Engineer: The target is a Sel1 repeat family protein from Plectus sambesii, possibly a single domain of it: MYGMGKGVPQSDEEAVKWSRKAAEQGYAEAQFIMGMMYQEGKGVPQSDEEAVKWYKKAAGQGLAEAQANLGVMYQNGQGVPRSDEEAVKWYKKAAGQGLAEAQAYLALINMEKPGDQ

The starting design is an 86-residue minibinder: MSRRYETLEEAVEALEEVAERLEAARGDRRRRRELAEELAEIVEQFGRLLERSGRSPDVAEALEALIDAGDERAIRTFLRLWRRRQ

Predicted complex (target, then binder):
Amino acid sequence: MYGMGKGVPQSDEEAVKWSRKAAEQGYAEAQFIMGMMYQEGKGVPQSDEEAVKWYKKAAGQGLAEAQANLGVMYQNGQGVPRSDEEAVKWYKKAAGQGLAEAQAYLALINMEKPGDQ
Amino acid sequence: MSRRYETLEEAVEALEEVAERLEAARGDRRRRRELAEELAEIVEQFGRLLERSGRSPDVAEALEALIDAGDERAIRTFLRLWRRRQ
Repeated sequence: MYGMGKGVPQSDEEAVKWSRKAAEQGYAEAQFIMGMMYQEGKGVPQSDEEAVKWYKKAAGQGLAEAQANLGVMYQNGQGVPRSDEEAVKWYKKAAGQGLAEAQAYLALINMEKPGDQ
Repeated sequence: MSRRYETLEEAVEALEEVAERLEAARGDRRRRRELAEELAEIVEQFGRLLERSGRSPDVAEALEALIDAGDERAIRTFLRLWRRRQ
């Protein structure tokens, strides 16, 4: 999905330029892509705080992948204070949409709390 | 004969190695399928090791679903999260 299907943009900088325009127009997948680019420092200076801002926008629109990544940011304290409670809340939203990775992350965090779904 | 793992740490190390190879094999469909089968075998052992330690195998079942989906990025994220909890 990175790079919008077939073909890779000429550079990370071009991928960011295209993605930013779409993300500012409110497209959730582009907002998710901007989050990943900031998290990895691809085409923009690396910033967990900026990644979280974009993930929150996409997650707020219901994009399951963004909800899962936002949960990971909370679980690791990346760009936000660490919070397993917040991570679980976001993982549950993504898992409720059937997203396999969110189901896996939720299973992992629940491993130390037997009996709680 | 499949490789045998004695500890959770050994199984996780193997999972990480194969997941890295899976990412490197992007574009090679047959190679990726072989690696996914290898991942599935390791996850089976991981699940048995979890049971021996008194833990639920739900984690292994969930990881198997990621392998079936071919989502090596999610697999690597899962393994990093697992390590942070150790």

How does it sit?

Analyst: All structures and binding outcomes here are computed, not measured. The binder's third helix lays Val59, Ala62 and Leu66 along the target's helical stretch from Ala100 to Leu108. Its fourth helix sets Thr77, Phe78, Leu81 and Trp82 against a patch including target Val72, Tyr105 and Leu108, with Arg73, Arg84 and Arg85 adding polar contacts.

Engineer: The first swap is p.Leu50Ile, in the binder's second helix, where leucine grazes target Met111. What happens?

Analyst: Computed binding goes up, making this the current lead. Isoleucine has the same marginal contact with Met111, so the contacts don't explain the gain.

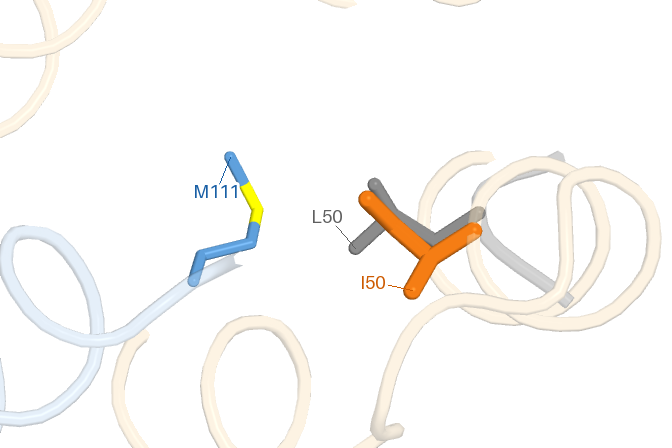
p.Leu50Ile beside target Met111, with the old side chain gray, the new one orange and the target blue. These views use one predicted model apiece and draw its polar contacts as dashes; the text goes by what most predictions agree on, which may be fewer bonds.

Engineer: What about p.Val59Leu? This third-helix valine rests against target Leu108 and Met111.

Analyst: That variant is a much poorer predicted binder. Leucine keeps both contacts and reaches target Ala107, but binder Arg85 comes away from Leu108. The longer side chain may shift how the helices settle.

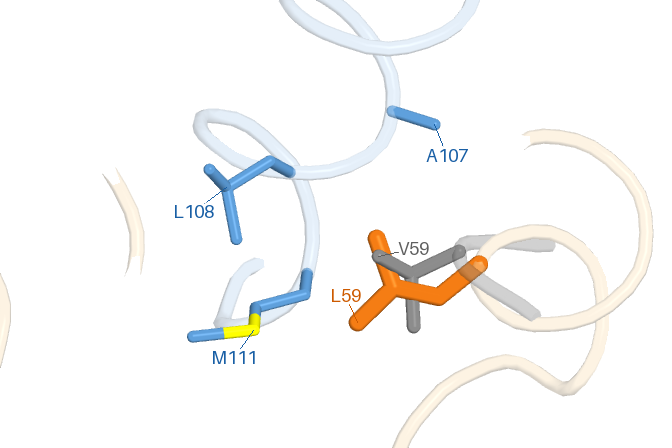
p.Val59Leu with target Ala107, Leu108 and Met111.

Engineer: In the loop between the third and fourth helices, Asp71 lies near target Glu101, another negative charge. How does p.Asp71Asn fare?

Analyst: It is a better predicted binder and becomes the current lead. Asparagine hydrogen-bonds to Glu101. A neutral amide of similar size probably turns a repulsion into a favorable contact.

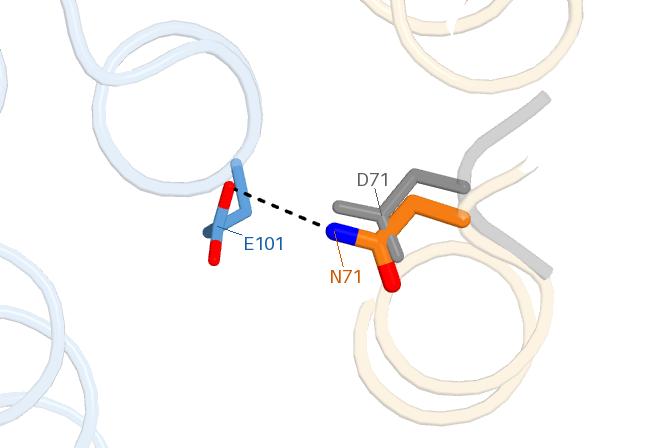
p.Asp71Asn with target Glu101.

Engineer: Ala65, in the third helix, has no consistent contact with the target. What does p.Ala65Glu do?

Analyst: Computed binding drops sharply, and the complex has no reliable predicted arrangement. A longer, charged side chain may fit badly beside the binder's nonpolar contact face.

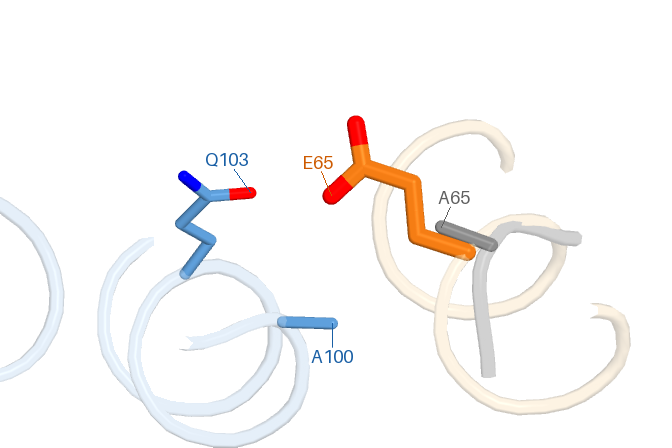
p.Ala65Glu overlaid on the earlier pose, with target Ala100 and Gln103.

Engineer: How about p.Val59Ala, at the valine touching target Leu108 and Met111?

Analyst: This is a poorer predicted binder. Alanine retains only Met111, and binder Trp82 loses its own contact with that methionine. With leucine also unfavorable, the site seems to suit valine's intermediate size.

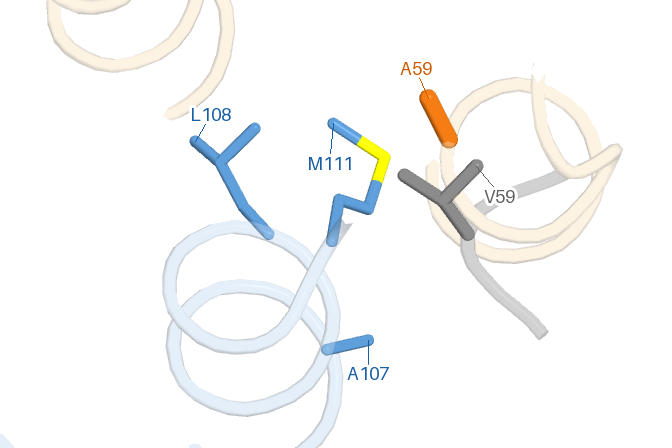
p.Val59Ala with target Ala107, Leu108 and Met111.

Engineer: Next is p.Arg85Glu, in the fourth helix. In the current lead, this arginine forms salt bridges with target Asp84 and Glu112, lying against the latter and near target Arg82.

Analyst: Computed binding goes down. Glutamate pairs with target Arg82 and hydrogen-bonds to target Gln75, but sits near the negative Asp84, while binder Arg84 now approaches the positive Arg82. The new attractions apparently don't repay the lost bridges and added repulsions.

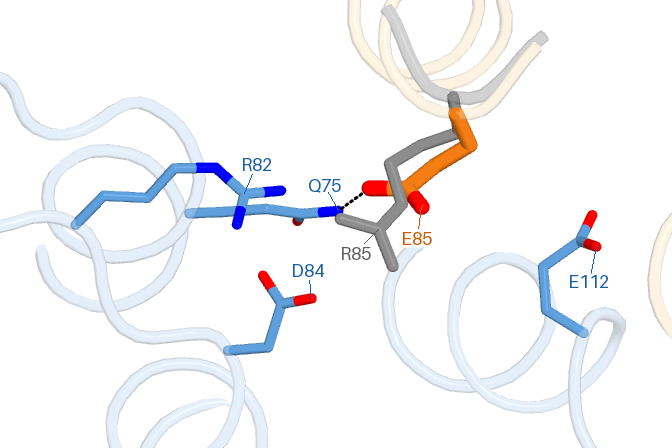
p.Arg85Glu with target Gln75, Arg82, Asp84 and Glu112.

Engineer: Leu81, also in the fourth helix, nestles against target Val72, Gln75 and Tyr105. What comes of p.Leu81Glu?

Analyst: A far poorer predicted binder, whose placement on the target is uncertain. Burying a carboxylate in this largely nonpolar patch would likely cost water contacts with little in return.

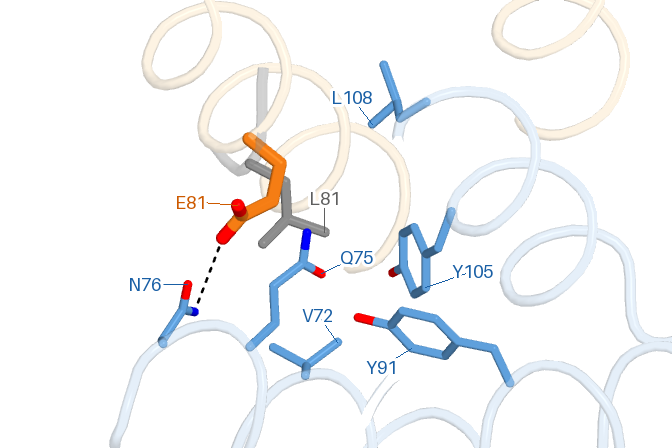
p.Leu81Glu with target Val72, Gln75, Asn76, Tyr91, Tyr105 and Leu108.

Engineer: On the same helix, Arg73 makes a salt bridge to target Glu40. And with p.Arg73Glu?

Analyst: Computed binding falls steeply, leaving no trustworthy model of the complex. The reversal presumably removes the bridge and brings two negative charges together.

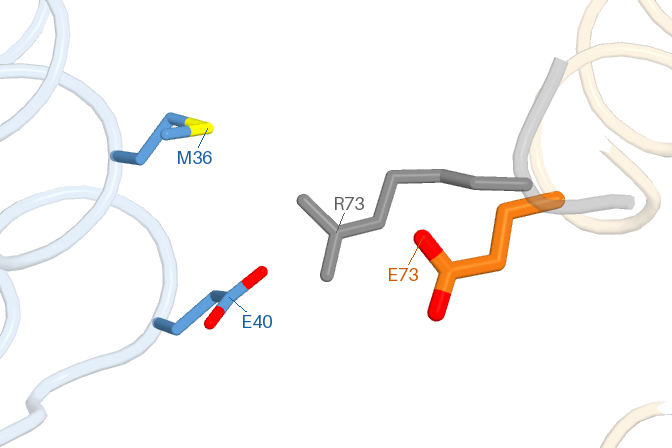
p.Arg73Glu overlaid on the earlier pose, with target Met36 and Glu40.

Engineer: Then there is p.Asp68Pro, in the third helix. The aspartate makes no lasting contact with the target.

Analyst: Computed binding rises, and this variant takes over as the current lead. Proline makes no lasting contact either, and binder Leu66 loses target Ala104, so the contacts offer no explanation. Proline might shape the nearby turn, or shedding a negative charge might suit the target's acidic surroundings.

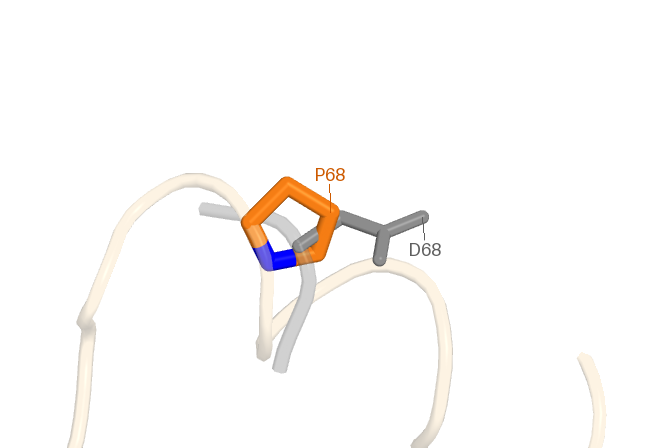
p.Asp68Pro, with no target residue close enough to draw.

Engineer: What does p.Leu81Thr do to the leucine's site against target Val72, Gln75 and Tyr105?

Analyst: It gives a much poorer predicted binder, with no dependable docking. Threonine is shorter and partly polar, so it probably cannot cover the patch. Like glutamate, it gives up leucine's nonpolar surface.

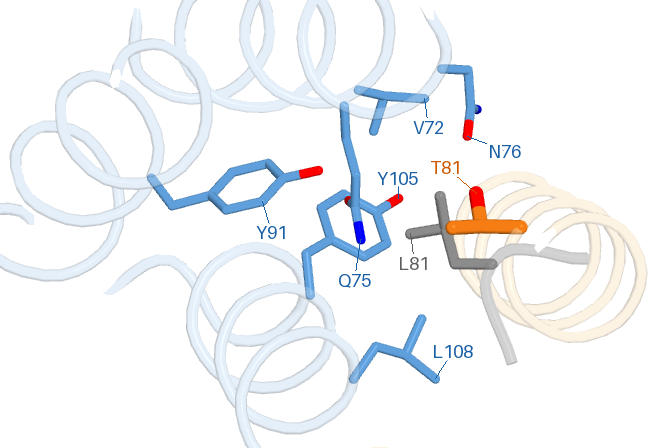
p.Leu81Thr with target Val72, Gln75, Asn76, Tyr91, Tyr105 and Leu108.

Engineer: One helical turn away, Thr77 touches target Val72 and Tyr105. How does p.Thr77Ala compare?

Analyst: Computed binding goes far down, and the binder's position becomes uncertain. Alanine lacks threonine's branching methyl and hydroxyl, which may leave a gap against those two residues.

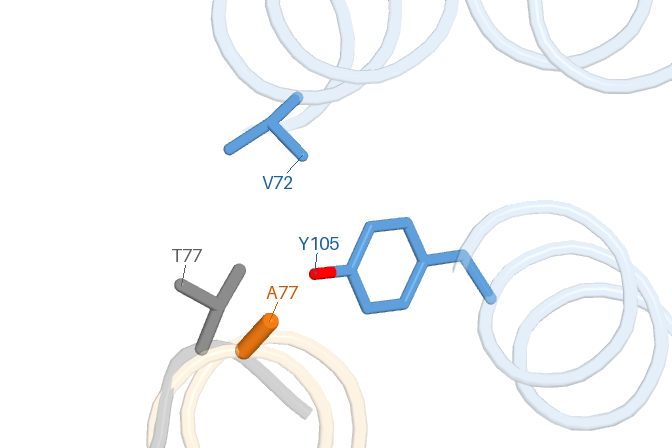
p.Thr77Ala overlaid on the earlier pose, with target Val72 and Tyr105.

Engineer: And p.Thr77Tyr, replacing that same contact with target Val72 and Tyr105?

Analyst: Also a far poorer predicted binder, again without a credible pose. The ring is probably too bulky. Together with alanine, it suggests a space closely matched to threonine.

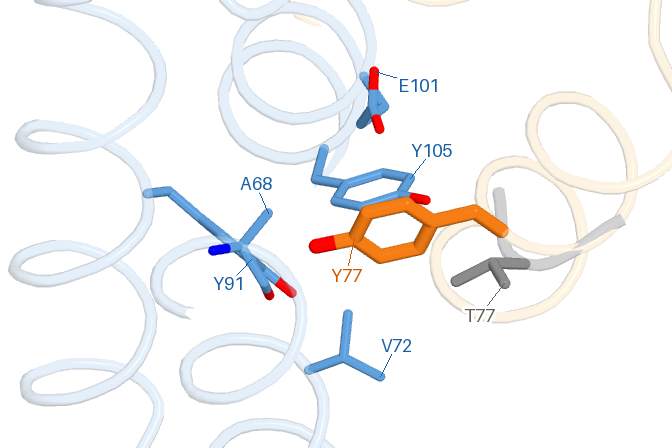
p.Thr77Tyr overlaid on the earlier pose, with target Ala68, Val72, Tyr91, Glu101 and Tyr105.

Engineer: Gly54, in the loop before the third helix, just brushes target Gln117. What follows from p.Gly54Gln?

Analyst: A large drop in computed binding. Glutamine only skims target Asp116, and binder Arg85 loses its hydrogen bond to the backbone of target Leu108. The loop may need a backbone shape that glycine adopts more easily.

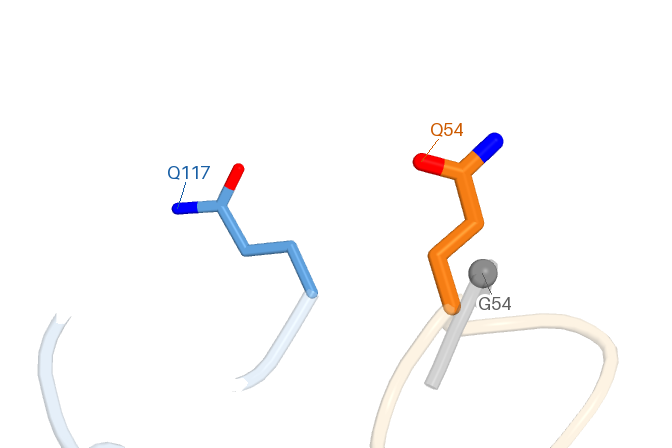
p.Gly54Gln with target Gln117.

Engineer: Its neighbor Arg55 lies against target Glu112 and Pro114. What about p.Arg55Glu?

Analyst: The variant is a much poorer predicted binder. Glutamate touches target Met111 and Glu112 but leaves Pro114, and binder Trp82 loses Met111. Both the altered packing and the negative charge beside Glu112 probably contribute.

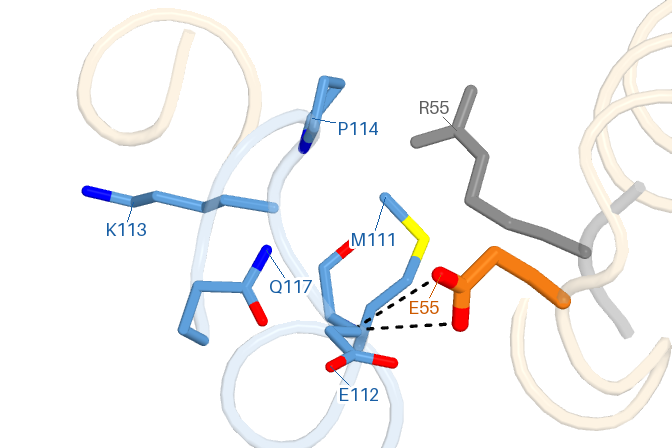
p.Arg55Glu with target Met111, Glu112, Lys113, Pro114 and Gln117.

Engineer: Now p.Leu81Tyr, again at the leucine facing target Val72, Gln75 and Tyr105.

Analyst: Computed binding plunges, and no arrangement is predicted with confidence. Tyrosine is probably too large and rigid here. Since charged, smaller and aromatic replacements all do badly, leucine's shape appears to matter along with its hydrophobicity.

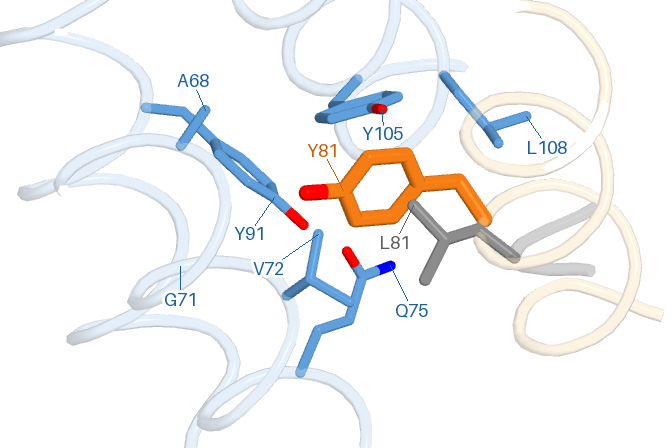
p.Leu81Tyr overlaid on the earlier pose, with target Ala68, Gly71, Val72, Gln75, Tyr91, Tyr105 and Leu108.

Engineer: The binder's C-terminal Gln86 lightly touches target Pro114. How does p.Gln86Arg do?

Analyst: It is a poorer predicted binder. Arginine finds no consistent partner. Binder Ile50 settles against target Met111 and binder Arg85 gains a salt bridge to target Glu112, but Arg85 loses its hydrogen bond to Met111's backbone. That bond may matter more than the gains.

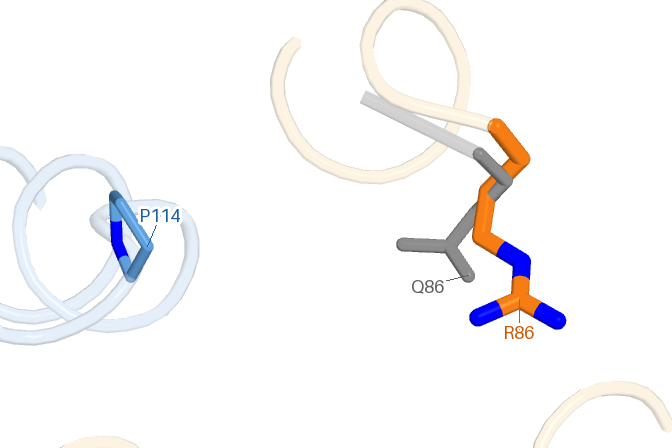
p.Gln86Arg with target Pro114.

Engineer: What of p.Arg55Ser, at the loop arginine resting on target Glu112 and Pro114?

Analyst: Computed binding goes down a long way. Serine holds no persistent target contact. Because this neutral swap suffers as glutamate does, repulsion alone can't explain both; arginine's reach, perhaps with its positive charge, seems important.

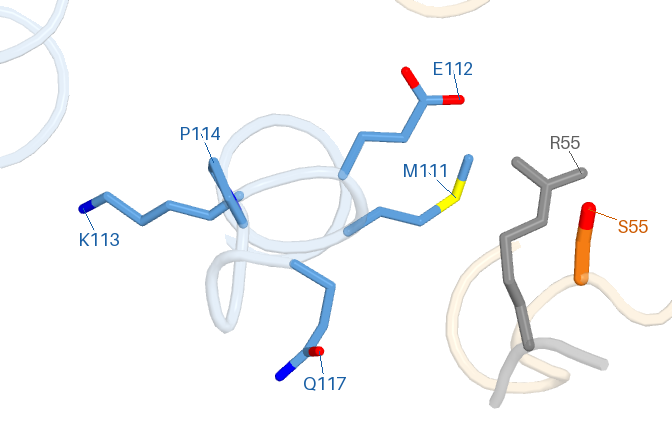
p.Arg55Ser with target Met111, Glu112, Lys113, Pro114 and Gln117.

Engineer: Ala74, in the fourth helix, sits against target Glu101. What happens with p.Ala74Lys?

Analyst: It is a far poorer predicted binder. Lysine still touches Glu101, forms salt bridges with it and target Glu65, and makes a backbone hydrogen bond to target Tyr105. Those contacts don't account for the loss, though a long charged side chain may be costly in a spot that fits alanine.

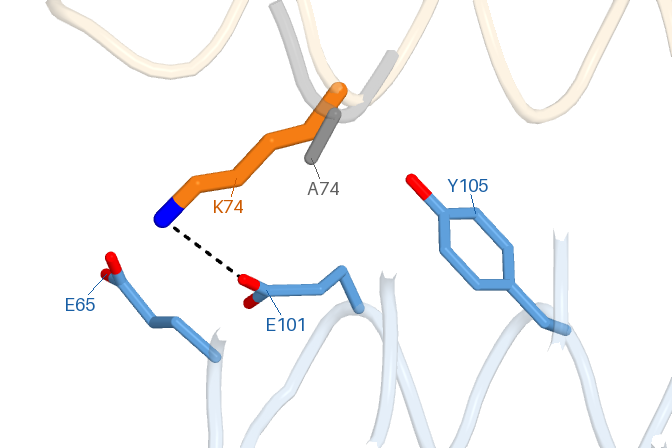
p.Ala74Lys with target Glu65, Glu101 and Tyr105.

Engineer: Which design comes out best overall?

Analyst: The one carrying p.Leu50Ile/p.Asp68Pro/p.Asp71Asn. It is a far better predicted binder than the start, with a confidently modelled interface. Its sequence is: MSRRYETLEEAVEALEEVAERLEAARGDRRRRRELAEELAEIVEQFGRLIERSGRSPDVAEALEALIPAGNERAIRTFLRLWRRRQ

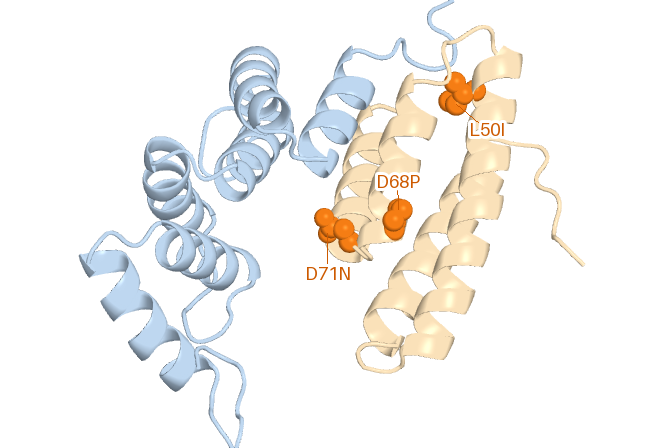
The final complex, with the target pale blue, the binder pale orange and side chains differing from the start as orange spheres.

Engineer: So what does this target want from a binder?

Analyst: The predictions favor a closely fitted, mostly nonpolar center. That means binder Leu81 and Thr77 against target Val72 and Tyr105, and binder Val59 against target Leu108 and Met111, with neither larger nor smaller replacements helping. Binder Ala62, Leu66, Phe78 and Trp82 complete that surface, though no swap tests them.

Around it, they favor a neutral hydrogen-bonding residue at binder position 71 and a small one at 74, both facing target Glu101. They also favor binder arginines at 55, against target Glu112 and Pro114, at 73, toward target Glu40, and at 85, along the backbone of target Leu108 and Met111. Binder Gly54 and Gln86 are best retained, while Ile50 and Pro68 help for less clear reasons.

The predictions disfavor glutamate at binder positions 65 and 81 or in place of those arginines. Extra positive charge is no general remedy, either: lysine at 74 gains salt bridges and still lowers computed binding greatly.